Biochemist: An arginine on a strand of SR1 protein faces both chains of this antibody Fv.

Target: MLTIKCADCKTKIMKYKKIGRGKVLRCYRDRITRLYDYKVEGDELKCGNCGNVIGDIEKKQVDMNQHSFTYSGHKEKK

Starting design: VH: EVQLLESGPGLVKPSQTLSLTCTVSGGSVGDLSYLRSWIRQHPGKGLEWIGYILGSLLEIYNPSLKSRVAMSVDTSKNQFSLTLSSVTAADTAVYYCARVIAKYEKFEIWGQGTLVTVSS VL: DIQMTQSPSSLSASVGDRVTIACRASQSIGDDLNWYQQKPGKAPKLLIYAADNLQSGVPSRFSGSGSGTDFTLTISSVRPEDFATYFCQQYEETPTTFGQGTKVDIK

In silico complex, binder last:
Amino acid sequence: MLTIKCADCKTKIMKYKKIGRGKVLRCYRDRITRLYDYKVEGDELKCGNCGNVIGDIEKKQVDMNQHSFTYSGHKEKK
Amino acid sequence: EVQLLESGPGLVKPSQTLSLTCTVSGGSVGDLSYLRSWIRQHPGKGLEWIGYILGSLLEIYNPSLKSRVAMSVDTSKNQFSLTLSSVTAADTAVYYCARVIAKYEKFEIWGQGTLVTVSS
Amino acid sequence: DIQMTQSPSSLSASVGDRVTIACRASQSIGDDLNWYQQKPGKAPKLLIYAADNLQSGVPSRFSGSGSGTDFTLTISSVRPEDFATYFCQQYEETPTTFGQGTKVDIK
Repeated sequence: MLTIKCADCKTKIMKYKKIGRGKVLRCYRDRITRLYDYKVEGDELKCGNCGNVIGDIEKKQVDMNQHSFTYSGHKEKK
Repeated sequence: EVQLLESGPGLVKPSQTLSLTCTVSGGSVGDLSYLRSWIRQHPGKGLEWIGYILGSLLEIYNPSLKSRVAMSVDTSKNQFSLTLSSVTAADTAVYYCARVIAKYEKFEIWGQGTLVTVSS
Repeated sequence: DIQMTQSPSSLSASVGDRVTIACRASQSIGDDLNWYQQKPGKAPKLLIYAADNLQSGVPSRFSGSGSGTDFTLTISSVRPEDFATYFCQQYEETPTTFGQGTKVDIK
């Protein structure tokens, strides 16, 4: 389970169940387990505090902007 | 003024599916600034969170109910809904819908509640 | 799951009394705690969020304090309209959980 934060202001955005090792390139919608301080404008998921664009909302996933967020916690085994 | 109103059958037989609808007035159920939630209150007990949804984008359920519960939004009717399958007497409760601000998980606006009794 | 334990389960107070209600979490929740008031036959109403922040439209006689595992709701001078049951809610961890309630009866 990862906690995803805005890289600009360190505000919590969401919790995500990352399965497997590697970068967080996408957050699949059915593995997002909590929302915190978010904003949705059009197809963009943004930080609710500062407006930094965290990713683009697609049909099954959020395509993550790799420099817009940090994370902490544990990635789950396959 | 935003208001929420629960509707649905007050009596459900064991093993059936409970279905409830929350009608939103004075605001749009499509407003993604808010989560939409169902909460229940068992007789003489505290509150139990069932789940929340963010439009058609995200659904997050209480792990204790996740195998039996589904929620959805109907923007054309300005409603959101709950289904709970395979009910038993333990599912007898007052069911509330609510508007939630995610930042502090504030259950900001509640419906009046509707009693659902599960009985043969 | 994080269990929330309230004390006392009920109390009686006279108009003008100072009332305190306790809520204890089974593990540290920081300040991730809200308080609700529920009157008979009505839905809960949010009073306090993030342990000590007064929700808009709530009278200033209500206040919250605490952090970690121990939290208190205080009514500085009880009024007749404060007859209700009070619930705490933690939101540190999913699922969000509520205390079993404290009933306040006005003498």

How do we read the results?

Structural biologist: Every structure and outcome reflects a prediction model's picture of the interface rather than an experiment. Numbering is sequential along each chain. Binder residues carry VH or VL; the others, including that arginine, Arg34, are the target's.

Biochemist: The first step is VH S33A, in CDR-H1, where serine grazes Tyr38. What happens?

Structural biologist: The modelled interface holds level, and the parent, the best design so far, stays. Alanine also grazes Tyr38, so the hydroxyl seems dispensable.

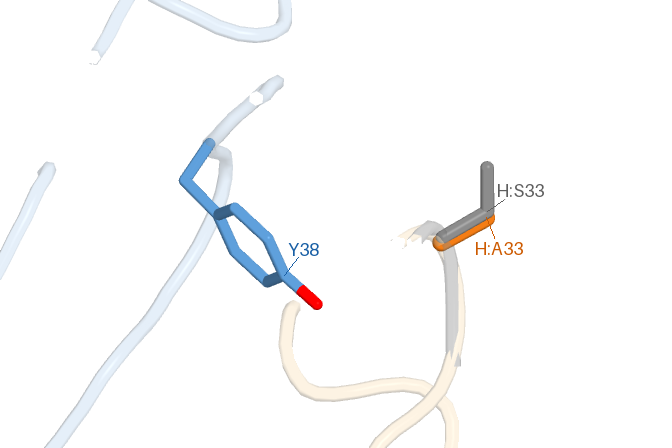
VH S33A beside Tyr38, with old side chains gray, new ones orange and target residues blue. Dashes in these pictures mark polar contacts in a single prediction; the discussion ignores those that don't recur across predictions.

Biochemist: Take VH Y34W, L54F and L58I with VL Y91W. Respectively, the originals skim Tyr38, pack against it, contact Arg29, Ile32 and Leu35, and make a backbone hydrogen bond with Arg34.

Structural biologist: Together they are far inferior by the score. No reliable pose emerges; added bulk may crowd the site, but no single substitution can be blamed.

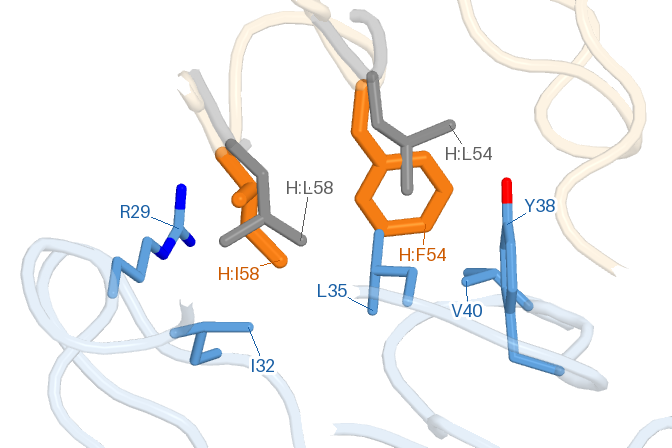
VH L58I and L54F with Arg29, Ile32, Leu35, Tyr38 and Val40.

Biochemist: And VH L57G, replacing a CDR-H2 leucine that rests on Ile57?

Structural biologist: That is predicted to diminish binding sharply, leaving the pose uncertain. Glycine probably both removes a hydrophobic anchor and loosens the loop.

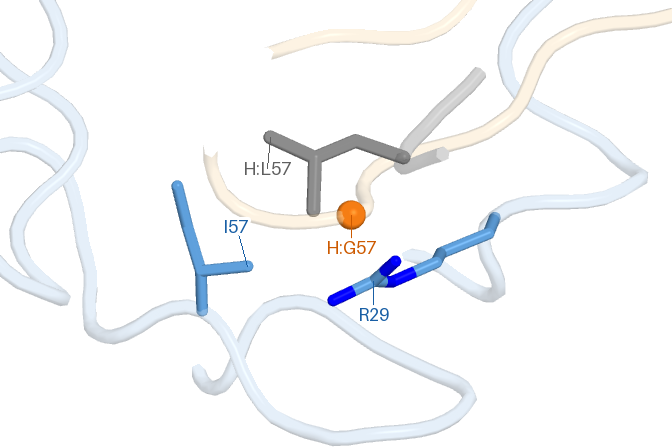
VH L57G near Arg29 and Ile57.

Biochemist: VH L35N comes with VL T94I. The leucine brushes Leu35 and Tyr38, the threonine Thr33 and Arg34.

Structural biologist: The modelled interface deteriorates greatly. Asparagine hydrogen-bonds to Tyr38 and isoleucine packs against Thr33 and Arg34, so contacts alone don't explain it.

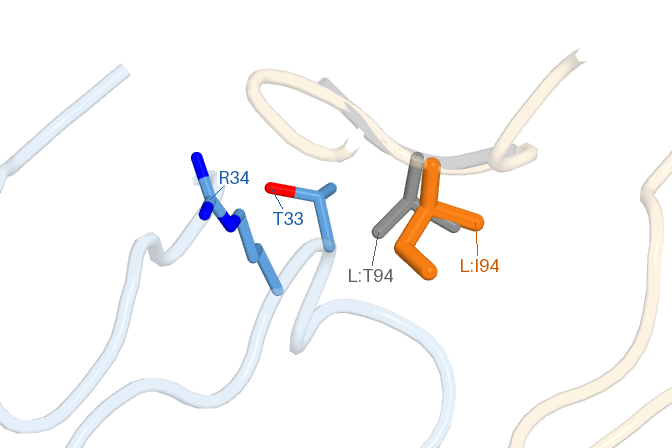
VL T94I by Thr33 and Arg34, with the old binder laid onto the new pose.

Biochemist: What about VH S33D with VL T94H, replacing those light touches on Tyr38 and on Thr33 and Arg34?

Structural biologist: The pair is predicted to boost binding and becomes the parent. Aspartate forms a salt bridge with Lys39, while histidine packs against and hydrogen-bonds to Arg34. Either polar match could be responsible.

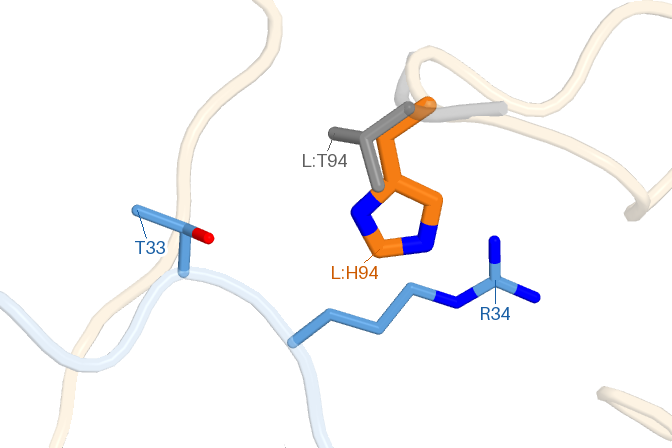
VL T94H with Thr33 and Arg34.

Biochemist: Next, VH I60T, where isoleucine lies against Thr33 and Arg34.

Structural biologist: It is about even by the score, and the parent stands. Threonine only skims Thr33, but VH Ser56 gains a hydrogen bond to Arg29, perhaps compensating.

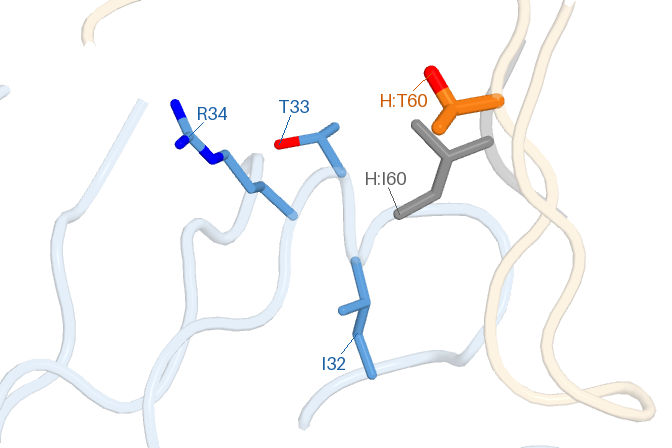
VH I60T near Ile32, Thr33 and Arg34.

Biochemist: Consider VH D33S, L58F, I60M and A102V. In order, the old residues contact Lys39; Ile32 and Leu35; Thr33 and Arg34; and Leu35 and Tyr38.

Structural biologist: The modelled interface deteriorates badly. Phenylalanine and valine touch more of the target, but the Lys39 bridge goes, as does the main-chain bond from VH Lys103 to Tyr36. Extra packing apparently cannot cover those losses.

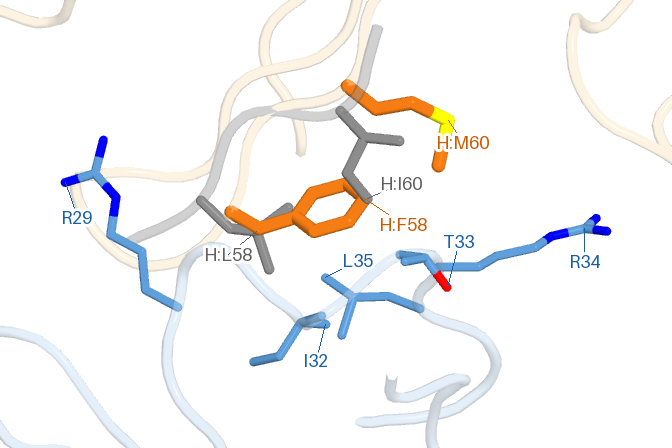
VH L58F and I60M with Arg29 and Ile32 through Leu35.

Biochemist: How about VL Y91Q, in CDR-L3? Tyrosine has that backbone hydrogen bond with Arg34.

Structural biologist: The modelled interface improves, giving a new parent. Glutamine keeps the bond, and VH Leu54 now reaches Leu35. A slimmer side chain may let the loops settle closer.

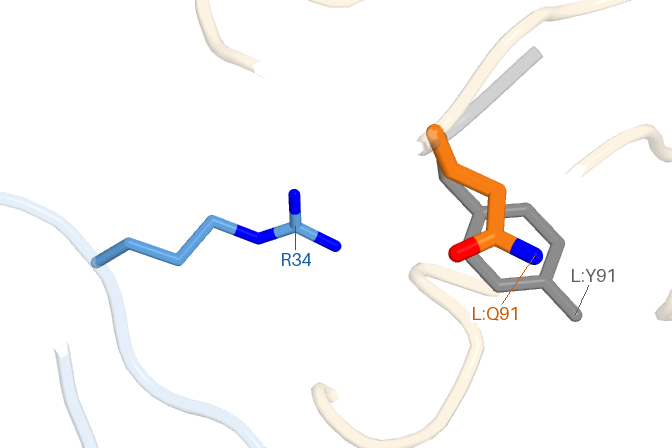
VL Y91Q beside Arg34.

Biochemist: VH E105K reverses a CDR-H3 charge that pairs with Arg34.

Structural biologist: Predicted binding is greatly diminished. Lysine puts positive charge beside the arginine, and VL Glu92 and VL His94 lose their hold on it. Repulsion likely unsettles the whole cluster.

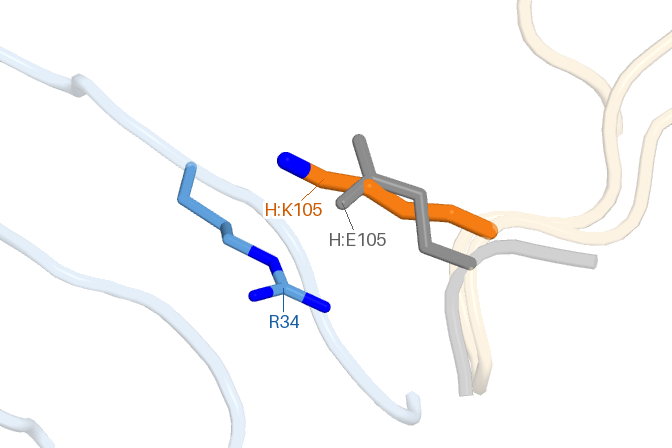
VH E105K beside Arg34.

Biochemist: Now VH D33M, L54V and L58W with VL E93Q. Aspartate bridges to Lys39, VH Leu54 contacts Leu35 and Tyr38, VH Leu58 covers Arg29, Ile32 and Leu35, and glutamate grazes Arg34.

Structural biologist: This is inferior by the score. Tryptophan extends to Tyr38 and Val40, but the lost bridge and valine's looser packing may outweigh that.

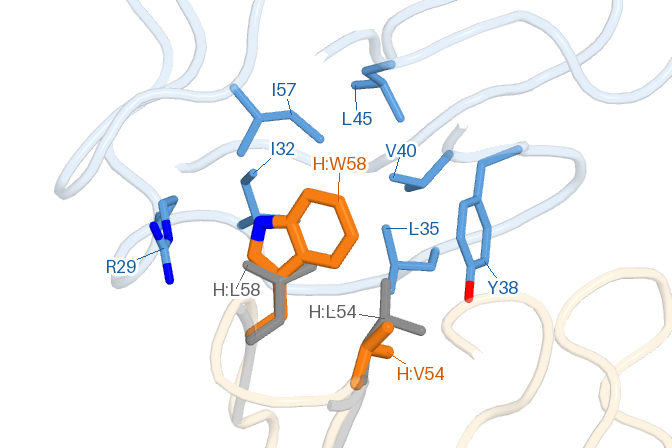
VH L58W and L54V amid Arg29, Ile32, Leu35, Tyr38, Val40, Leu45 and Ile57.

Biochemist: And VH L58Q with E105W, replacing the same leucine and the glutamate paired with Arg34?

Structural biologist: A steep deterioration of the modelled interface follows. Glutamine hydrogen-bonds to the backbone of Arg29 and Ile32 but leaves Leu35, and tryptophan merely packs against Arg34. Both plausibly mismatch their surroundings.

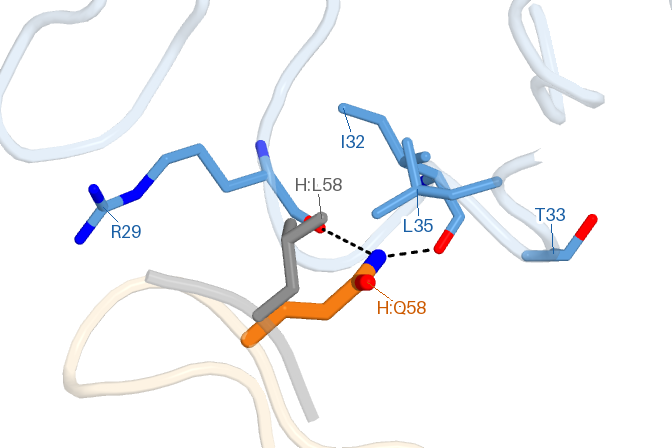
VH L58Q with Arg29, Ile32, Thr33 and Leu35.

Biochemist: VH D33R and VL Q91Y replace the Lys39 partner and the glutamine with its backbone bond to Arg34.

Structural biologist: By the score, the result is much inferior. Arginine makes a backbone hydrogen bond with Tyr38 but cannot pair with Lys39. Tyrosine keeps its bond, yet VH Leu54 leaves Leu35, undoing the earlier gain.

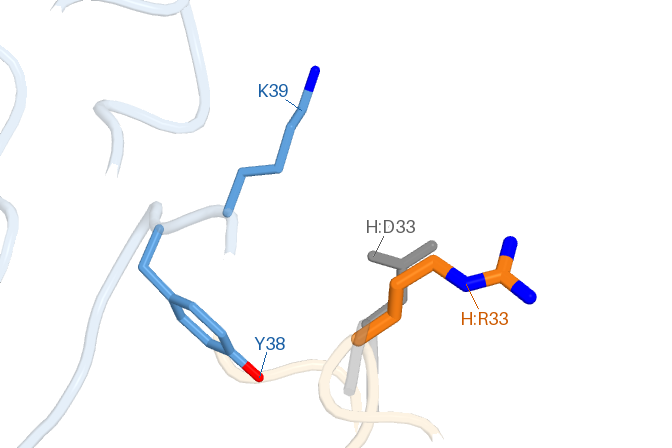
VH D33R near Tyr38 and Lys39.

Biochemist: What of VL Q91F with H94F? Besides glutamine's bond, histidine packs on Arg34 and hydrogen-bonds to the Thr33 backbone.

Structural biologist: They are predicted to diminish binding severely. VL Phe91 hardly reaches Arg34, and VL Phe94 only packs against Thr33. Both hydrogen bonds vanish, suggesting this patch prefers polar partners.

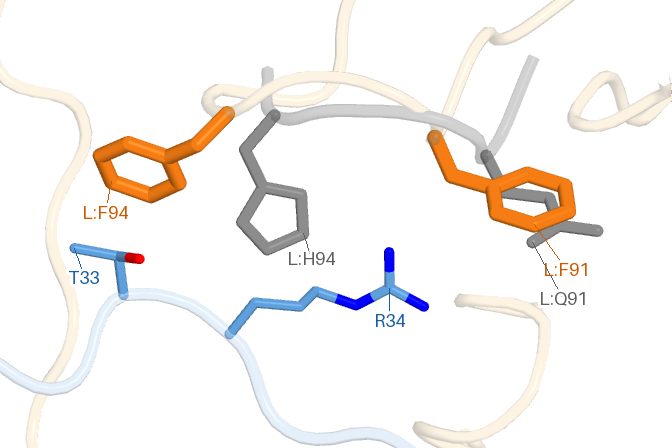
VL H94F and Q91F with Thr33 and Arg34.

Biochemist: Then VH L35M alone, where leucine brushes Leu35 and Tyr38.

Structural biologist: Here the modelled interface deteriorates. Methionine finds no lasting contact, and CDR-H2 packing shifts. Its flexible chain may support neighbouring residues less well.

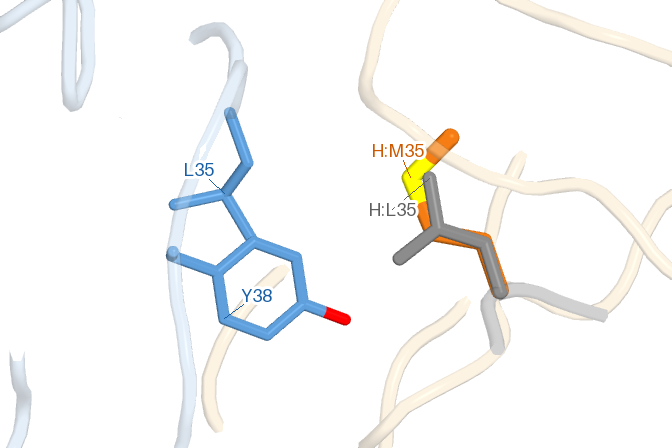
VH L35M near Leu35 and Tyr38.

Biochemist: Take VH D31S, A102S and E105Q with VL H94F. Aspartate has no stable contact, alanine touches Leu35, Tyr36 and Tyr38, glutamate pairs with Arg34, and histidine holds Thr33 and Arg34.

Structural biologist: The set is far inferior by the score. VH Ser102 adds hydrogen bonds with Arg34 and Leu35, but glutamine forms no salt bridge and phenylalanine just skims Thr33. Neutral bonds seem a poor substitute for the charge pair.

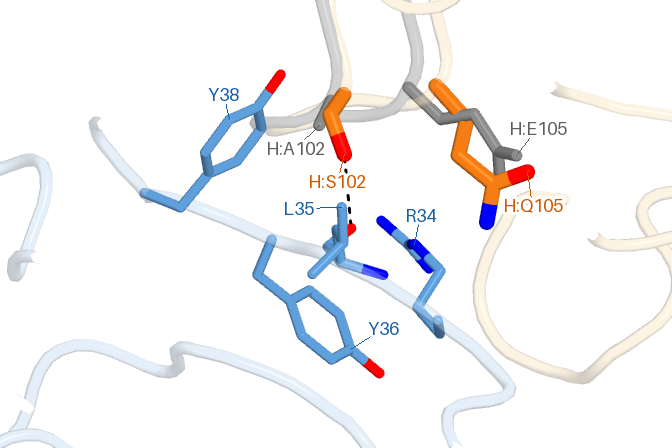
VH A102S and E105Q with Arg34, Leu35, Tyr36 and Tyr38.

Biochemist: And VH L35F, Y52K and L57F with VL E93P? VH Leu35 grazes Leu35 and Tyr38, tyrosine grazes Arg34 and Leu35, and glutamate grazes Arg34. VH Leu57 rests on Ile57 and has a backbone bond with Arg29.

Structural biologist: The combination is superior by the score and becomes the parent. VH Phe35 packs against Leu35 and Tyr38, while VH Phe57 keeps the old contacts and adds packing on Arg29 and Val62. Proline makes no steady contact, and lysine brings like charge near Arg34. The rings may outweigh that repulsion, though no substitution is isolated.

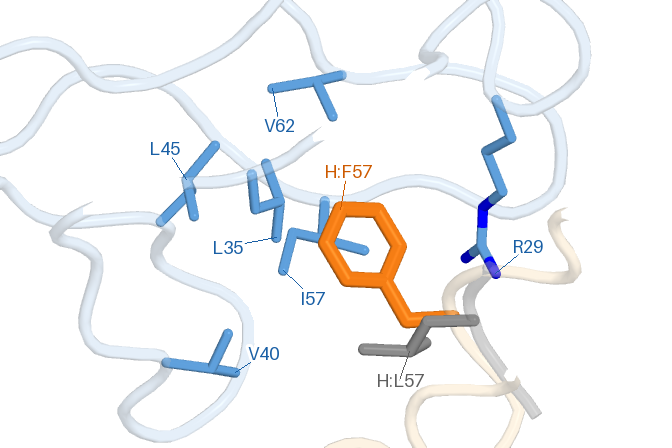
VH L57F among Arg29, Leu35, Val40, Leu45, Ile57 and Val62.

Biochemist: Which design is best overall?

Structural biologist: That one, carrying VH S33D, L35F, Y52K and L57F with VL Y91Q, E93P and T94H. It is far superior to the start by the score, with a confidently predicted interface.

Final design: VH: EVQLLESGPGLVKPSQTLSLTCTVSGGSVGDLDYFRSWIRQHPGKGLEWIGKILGSFLEIYNPSLKSRVAMSVDTSKNQFSLTLSSVTAADTAVYYCARVIAKYEKFEIWGQGTLVTVSS VL: DIQMTQSPSSLSASVGDRVTIACRASQSIGDDLNWYQQKPGKAPKLLIYAADNLQSGVPSRFSGSGSGTDFTLTISSVRPEDFATYFCQQQEPHPTTFGQGTKVDIK

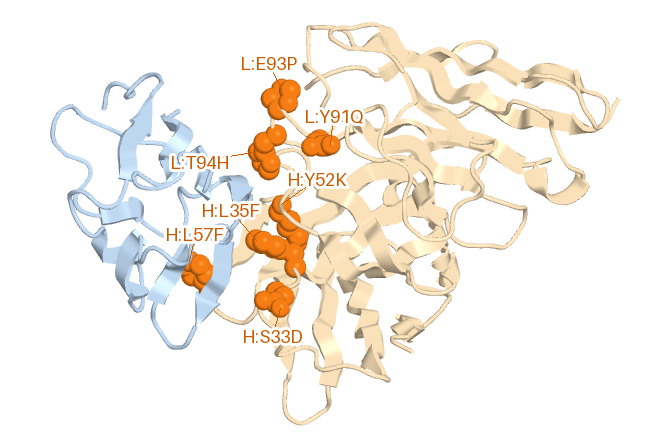
The final complex, with the target pale blue, the binder pale orange and changed side chains as orange spheres.

Biochemist: So what does this target want?

Structural biologist: The predictions favor acidic partners for its basic residues: VH Glu105 for Arg34, VL Glu92 for Arg34 and Lys15, and probably VH Asp33 for Lys39. VH Lys103 pairs with Asp37 and bonds to the Tyr36 backbone, while VH Leu32 holds Tyr38 and Val40.

They also favor hydrophobic side chains over Ile32, Leu35, Tyr38, Ile57 and Val62: leucine at VH 54 and 58 and, on joint evidence, phenylalanine at VH 35 and 57. Beside Arg34, they prefer glutamine to tyrosine at VL 91 and, less certainly, histidine at VL 94.

They disfavor losing the acid at VH 105, glycine at VH 57, methionine at VH 35 and aromatic bulk at VL 91. Extra contacts rarely seem worth a lost salt bridge.